Reshaping a nanobody against a Veillonella single-stranded DNA-binding protein

The starting design is a nanobody that lies across the strands of its target, a single-stranded DNA-binding protein from Veillonella.

Target sequence: MISQNEVHLAGWLVNDAVVGYTKDNREVAIFTMVTYRDNDREKKEYHRVVSLRNASEIGILKSGEGVHVWGTLHTRTYTTKNGIEKTVTEIVAHNVTMEM

Starting nanobody: QVQLVESGGGLVQPGGSLRLSCAASGSIFRPAISGWYRQAPGKQRELVAHIIGNRGINYADSVKGRFTISRDNAKNTVYLQMNSLKPEDTAVYYCNEEYIEWDLETLDLTGITTSWGQGTQVTVSS

Structure prediction before any mutation:
């Protein structure tokens, strides 16, 4: 069996996108978006999106803008200042387009 | 923590207009999402409209073209302008706000808090 990992989401930014940099000094755009589970507007799902492609263009997106995101799920673990390990799942986007 | 107080409900004739207001007090965090929901007797609560930021606006199909949601961030108030009201719009209207917490270093979502108002009655009747 060959594993697969592909995500396609359509939703809205819930914060302004931010441009940051990886340890490799690569530009990256970061935002959180919301989708509705089962198209039920009371069942909100929040997704952290990270894009290394077109980061400066994506970095101008504002809270409330509609987007389509294609990418892959990535899980990472980090340690807080208090020594607590946290595991987060994010979407690494290979394509982000604005919904007009 | 955050208290939401709706106002502007009342009795109106079919075809009339009302403007609902939802003022937030307490915590000074801005909500990520503000919305209006309604519940008619014997029915489930349903979303009427939401606004994300200043532009992510969505309406229930039954109110499109008649209702307008807007937000005044300076007043911490969300509005619902309701025009061309129908008897079917009769319900208790509730405002709802969601607040998102972020890790300041990673920008990861660390928490979600939801607040509801107590509701305001809208009655559309001849």
């Amino acid at each position: 069996m060959i594993s697969q990992n592909e995500v396609h989401l359509a939703g809205w930014l819930v914060n302004d996108a931010v441009v940051g940099y990886t340890k490799d000094n690569r530009e990256v755009a970061i935002f959180t978006m919301v989708t509705y589970r089962d198209n039920d507007r009371e069942k909100k799902e929040y997704h952290r999106v990270v894009s290394l492609r077109n980061a400066s263009e994506i970095g101008i997106l504002k809270s409330g803008e509609g987007v389509h995101v294609w990418g892959t799920l990535h899980t990472r673990t980090y340690t807080t200042k208090n020594g607590i390990e946290k595991t987060v799942t994010e979407i690494v986007a290979h394509n982000v387009t604005m919904e007009m | 923590q955050v208290q939401l107080v709706e106002s502007g409900g009342g009795l109106v004739q079919p075809g009339g207009s009302l403007r609902l207001s939802c003022a937030a007090s307490g915590s000074i965090f801005r909500p990520a999402i503000s919305g209006w929901y309604r519940q008619a007797p014997g029915k489930q609560r349903e979303l009427v409209a939401h606004i994300i930021g200043n532009r992510g606006i969505n309406y229930a199909d039954s109110v499109k073209g008649r209702f307008t949601i807007s937000r005044d961030n300076a007043k911490n108030t969300v509005y619902l302008q309701m025009n061309s009201l129908k008897p079917e719009d009769t319900a208790v209207y509730y405002c709802n706000e969601e607040y998102i917490e972020w890790d300041l270093e990673t920008l990861d979502l660390t928490g979600i808090t939801t607040s509801w108002g107590q509701g305001t009655q809208v009655t559309v009747s001849s």

Numbering is sequential along each chain, not an antibody scheme. The nanobody's CDR2 loop covers target W12, Y36 and G64, its framework meets target R41 and E42, and CDR3 stretches from target K44 and Y46 to R76 and K81. All structures and outcomes here are computed, and none is confirmed by experiment. Each trial mutates the best nanobody so far, called the template.

Would you expect I to M at position 33, N to E at 58 and D to L at 103 to loosen the nanobody's hold? Yes, the predicted hold loosens. In the template, CDR1's I33 rests on target V34 and K44, N58 hydrogen-bonds to target R41, and D103 has no lasting partner. The variant cannot be placed reliably, so the cause is unclear.

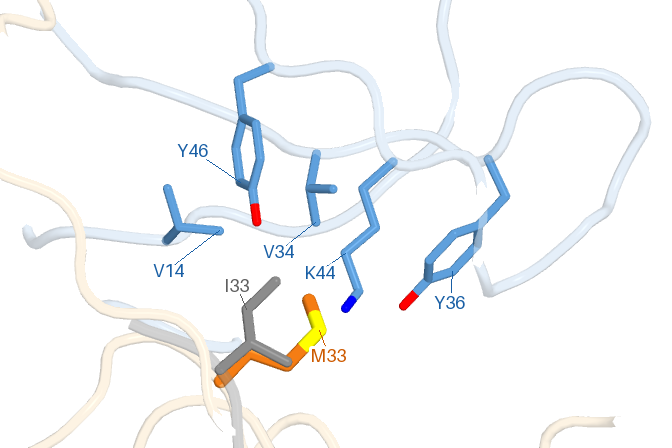
I to M at position 33 near target V34 and K44, with the old side chain gray, the new one orange and target residues blue. Dashes in these pictures mark polar contacts in a single prediction; the text follows the consensus of the predictions, so the two can differ.

Could you say whether I to W at position 100 and L to I at 109 are likely to hurt the interaction? Yes, the predicted harm is large. Both original CDR3 residues lean on target Y46, and I100 also touches target V14. Tryptophan may be too bulky here, but no dependable pose emerges to show it.

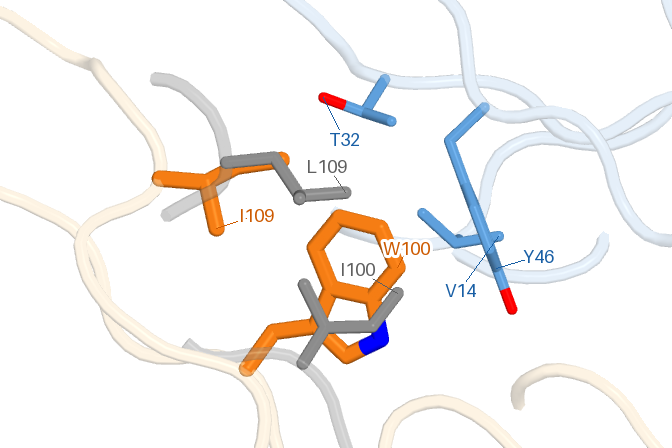
I to W at position 100 and L to I at 109, beside target V14, T32 and Y46.

Do N to D at position 58 and T to E at 110 affect binding? They seem to: predicted binding improves. Position 58 trades its hydrogen bond with target R41 for contact with target W12. Position 110, previously unengaged, forms a salt bridge with target K86, plausibly a useful charge match, though neither mutation is tested alone. Both enter the template.

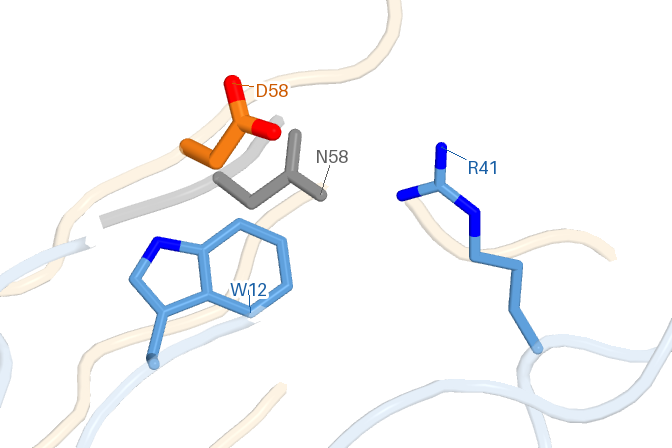
N to D at position 58, with target W12 and R41.

Do I to H at position 52 and E to Y at 98 give better affinity than the template has? No, predicted affinity is far poorer. I52 sits against target W12, V14 and G64, while E98 pairs with target K44 and hydrogen-bonds to target Y46. The variant has no trustworthy pose; a polar ring on a greasy patch and a lost charge pair could each contribute.

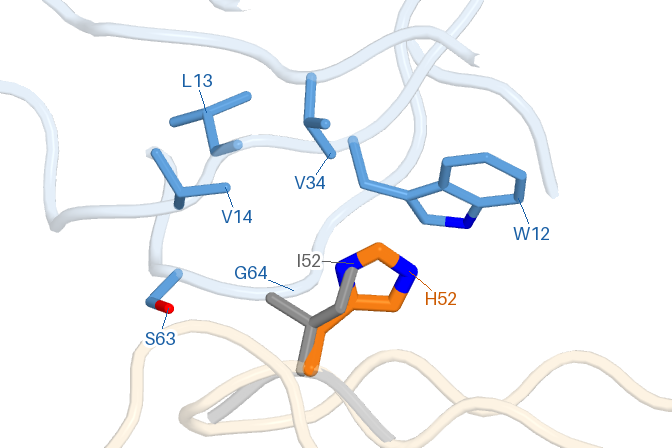
I to H at position 52, overlaid on the earlier pose near target W12, V14 and G64.

Would you agree that I to G at position 52 with R to N at 55 makes a better binder? No, it is predicted to bind far worse. Glycine removes the side chain covering target W12 and V14, and asparagine shortens the one lying along target K62 and G64. Lost packing is a reasonable guess, since the model settles on no clear arrangement.

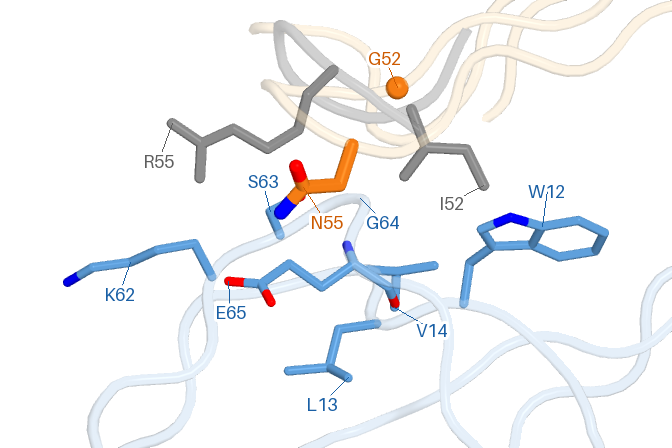
I to G at position 52 and R to N at 55, overlaid on the earlier pose near target W12, V14, K62 and G64.

Where does a variant with H to W at position 50 and D to L at 58 land relative to the template? It is predicted to be on par. W50 loses histidine's hydrogen bond to target Y36 but still touches that ring and target W12, and adds target V34. L58 moves from target W12 to Y36. Added nonpolar contact may offset the lost bond. The template stays.

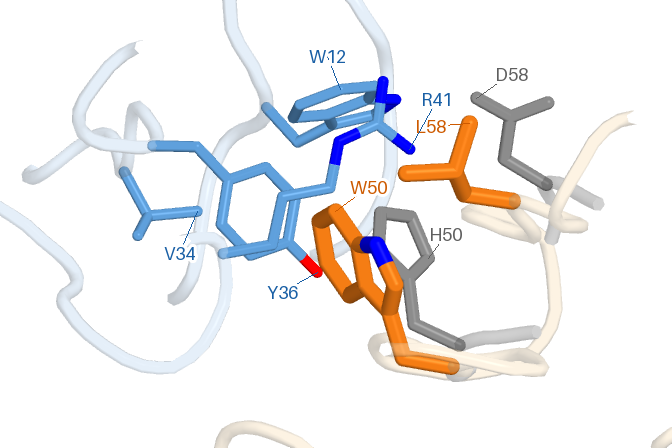
H to W at position 50 and D to L at 58, with target W12, V34 and Y36.

Would you expect L to P at position 107 and L to F at 109 to loosen the hold? Yes, it loosens in the prediction. L107 touches target V18 and makes a backbone hydrogen bond to target R48. Proline lies against target R48 and V88 without that bond, and F109 only grazes target Y46, where leucine packed. Either loss could matter.

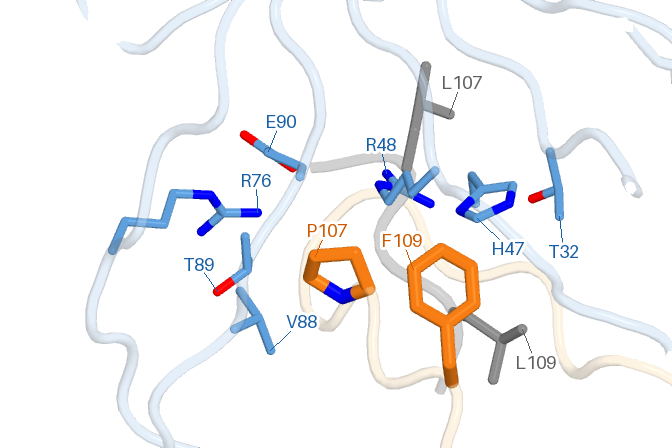
L to P at position 107 and L to F at 109 near target R48, V88 and T89, with the old binder overlaid on the new pose.

Are E to K at position 98, W to F at 102 and L to I at 109 likely to hurt the interaction? Yes, the model says they hurt. The nanobody binds in a different pose. K98 loses the links to target K44 and Y46, perhaps through charge repulsion. F102 leaves target V14, N15 and T32 for the stretch around Y21, and I109 meets target I30 instead of Y46.

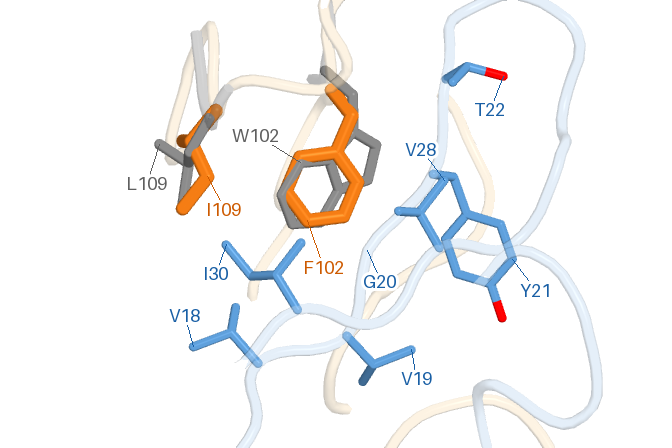
W to F at position 102 and L to I at 109 near target Y21 and I30, with the old binder overlaid on the new pose.

Do N to G at position 54, I to V at 100 and L to S at 104 affect binding? Apparently so: computed binding improves. The smaller V100 keeps target Y46 and releases target V14, which the nanobody's A32 now touches. Positions 54 and 104 make no persistent contact before or after, so the contacts leave the gain largely unexplained. All three join the template.

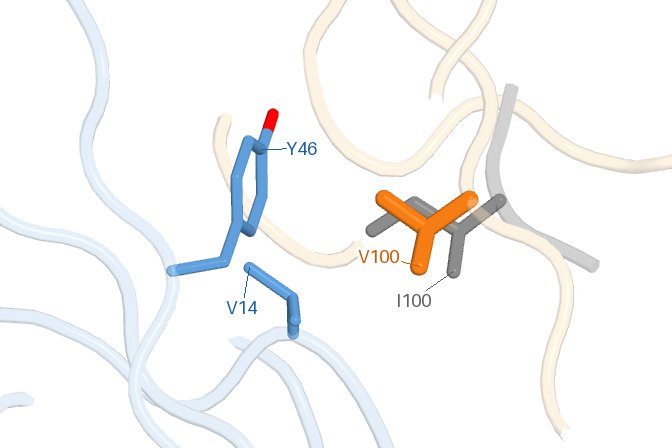
I to V at position 100, beside target V14 and Y46.

Do H to R at position 50 and I to D at 112 improve on the template's affinity? No, the expected affinity is far poorer. The pose shifts, R50 loses histidine's hold on target Y36, and D112 loses isoleucine's contact with target Y46. These aromatic surfaces may be poorly served by charged replacements.

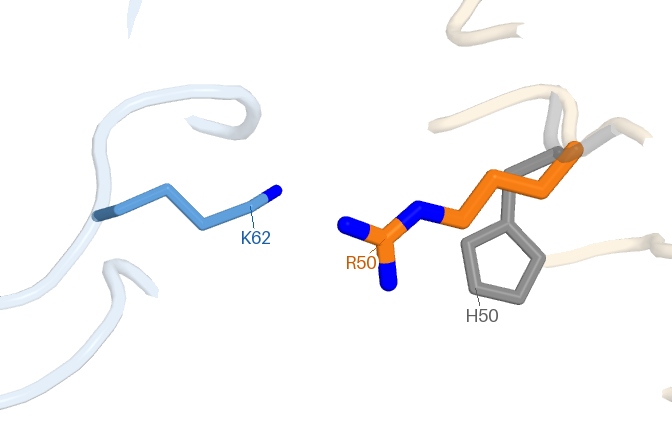
H to R at position 50 with target K62, the old binder overlaid on the new pose.

Would you agree that W to Q at position 102 with I to W at 112 makes a better binder? No, it is predicted to bind worse. Q102 keeps a hydrogen bond to target T32 but loses tryptophan's packing on target V14, N15 and T32. W112 still touches target Y46, so the missing ring at 102 is the likelier, though unproven, cause.

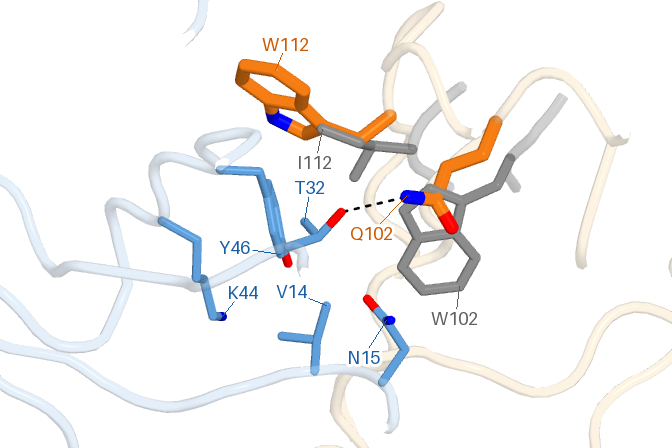
W to Q at position 102 and I to W at 112, with target V14, N15, T32 and Y46.

Where do R to H at position 55 and L to I at 109 put the design relative to the template? The prediction puts it above. Arginine lay against target S63 and G64, whereas histidine just brushes target K62 and S63. I109 keeps target Y46 and adds target T32, possibly a snugger fit. Both mutations are carried forward. Since I109 also appeared in two poorer variants, their other mutations now look more suspect.

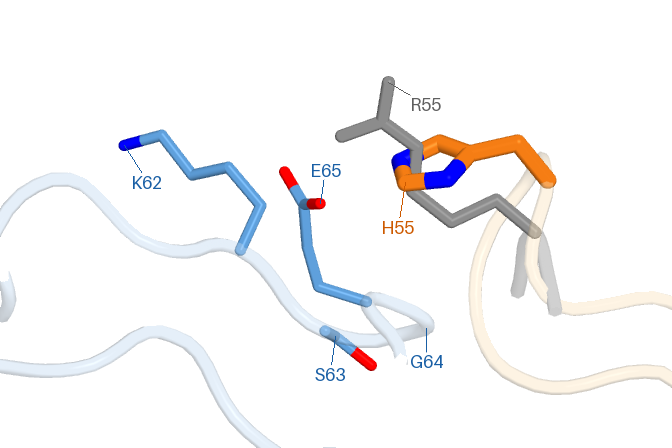
R to H at position 55, near target K62, S63 and G64.

Would you expect I to D at position 33 and E to Q at 105 to loosen the hold? Yes, the modelled hold is far looser. I33 made only glancing contacts, and D33 gains a salt bridge with target K44. However, Q105 loses the bridge to target K81, and the nanobody's Y37 loses its hydrogen bonds to target R41 and K44. A new charge pair need not make up for those losses.

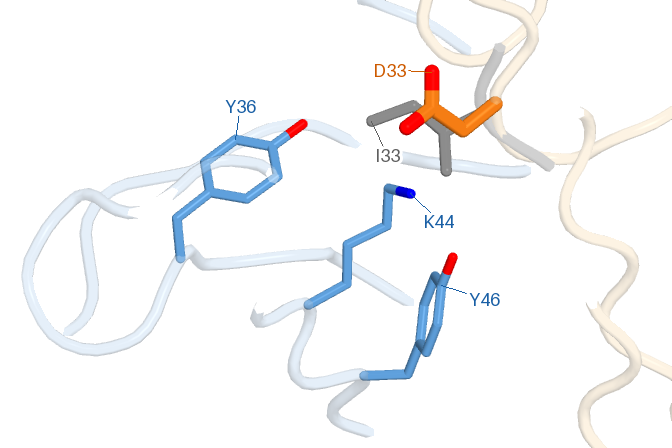
I to D at position 33, near target Y36, K44 and Y46.

Are A to W at position 32, I to T at 109 and E to Q at 110 likely to hurt the interaction? Yes, badly, according to the prediction. Tryptophan may crowd target V14, threonine offers target T32 and Y46 less nonpolar surface, and glutamine cannot form the salt bridge with target K86. Without a credible pose, these remain guesses.

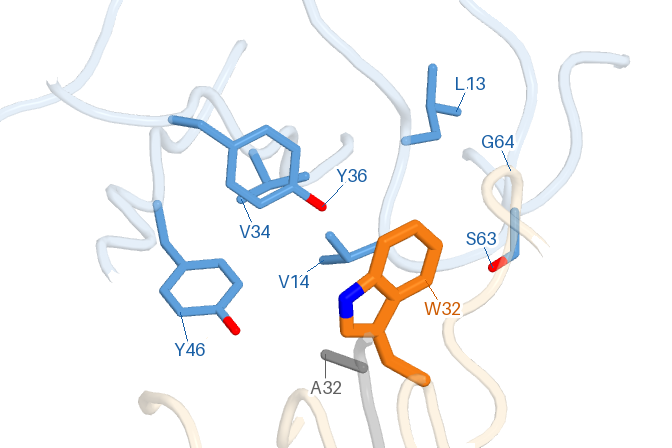
A to W at position 32, near target V14, V34 and Y36.

Do E to R at position 98 and D to G at 108 affect binding? They seem to: predicted binding weakens greatly. E98 pairs with target K44, while D108 bridges target R48 and R76 and hydrogen-bonds to target Y78. Removing both acids from these basic sites probably explains why no convincing complex appears.

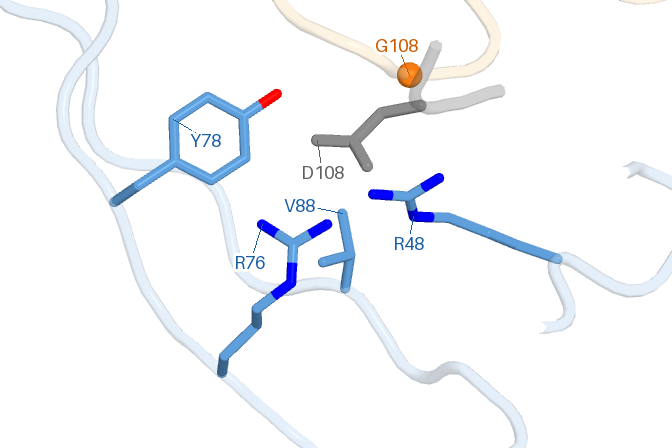
D to G at position 108, overlaid on the earlier pose near target R48, R76 and Y78.

Do G to N at position 56 and E to F at 98 give better affinity than the template has? No, computed affinity is far poorer, and the placement is uncertain. G56 only skims target G64. Phenylalanine can supply neither the salt bridge to target K44 nor the hydrogen bond to target Y46. Every replacement of E98 has fared worse, although always alongside other mutations.

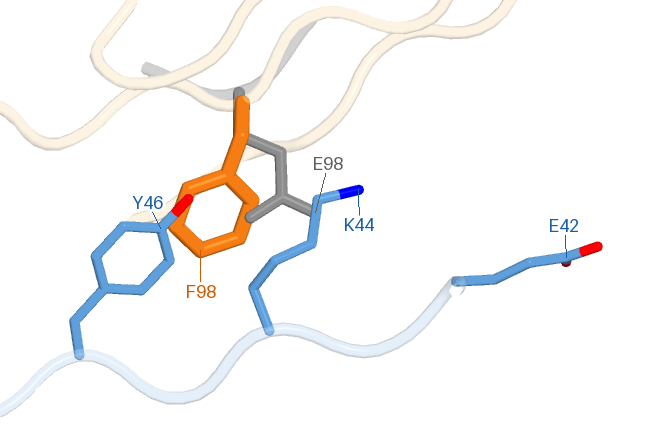
E to F at position 98, overlaid on the earlier pose near target K44 and Y46.

Would you agree that H to R at position 55 with W to K at 102 makes a better binder? No, the model has it binding worse. R55 settles more fully against target K62 and S63. K102 hydrogen-bonds to target N15 but gives up tryptophan's packing and its bond to target T32, again suggesting that this site prefers the large ring.

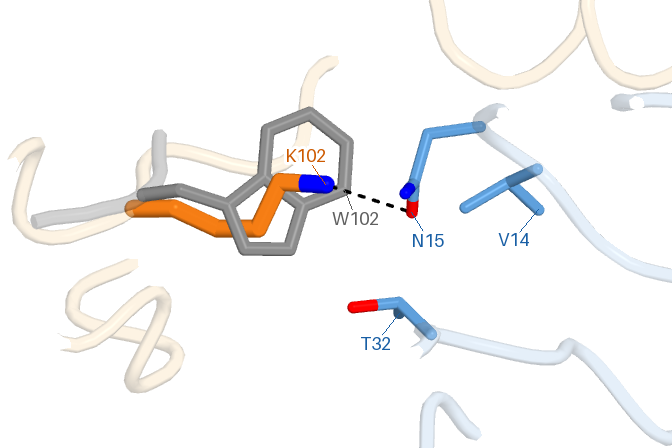
W to K at position 102, beside target V14, N15 and T32.

The best design overall comes from the twelfth trial and carries G54, H55, D58, V100, S104, I109 and E110. It is predicted to bind far better than the start, with a confidently modelled interface.

Final nanobody: QVQLVESGGGLVQPGGSLRLSCAASGSIFRPAISGWYRQAPGKQRELVAHIIGGHGIDYADSVKGRFTISRDNAKNTVYLQMNSLKPEDTAVYYCNEEYVEWDSETLDIEGITTSWGQGTQVTVSS

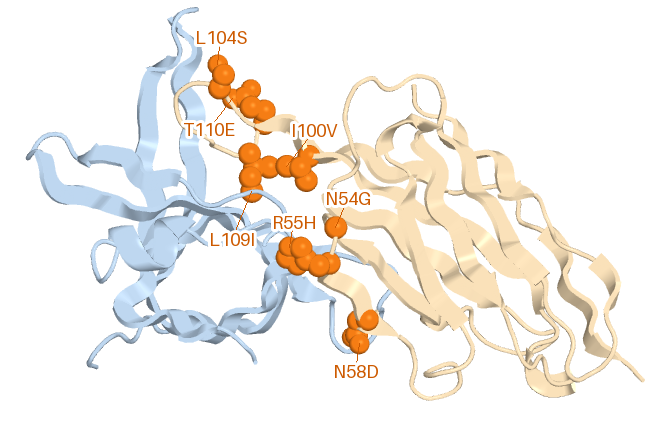
The final complex, with the target pale blue, the nanobody pale orange and side chains that differ from the start as orange spheres.

Because mutations came in groups, preferences at single positions are inferences. The predictions favor acidic binder residues facing the target's positive charges: E98 at K44, E105 at K81, D108 at R48 and R76, and E110 at K86. They also favor nonpolar cover, with binder V100, I109 and I112 around target Y46, binder I52 on target W12 and V14, and binder W102 across target V14, N15 and T32. Against target Y36, histidine suits binder position 50, and tryptophan is tolerated there alongside L58.

The predictions argue against removing or reversing those acids, replacing I52 or W102, and putting tryptophan at binder position 32 or 100. They also discourage proline at 107, aspartate at 33 or 112, and arginine at 50.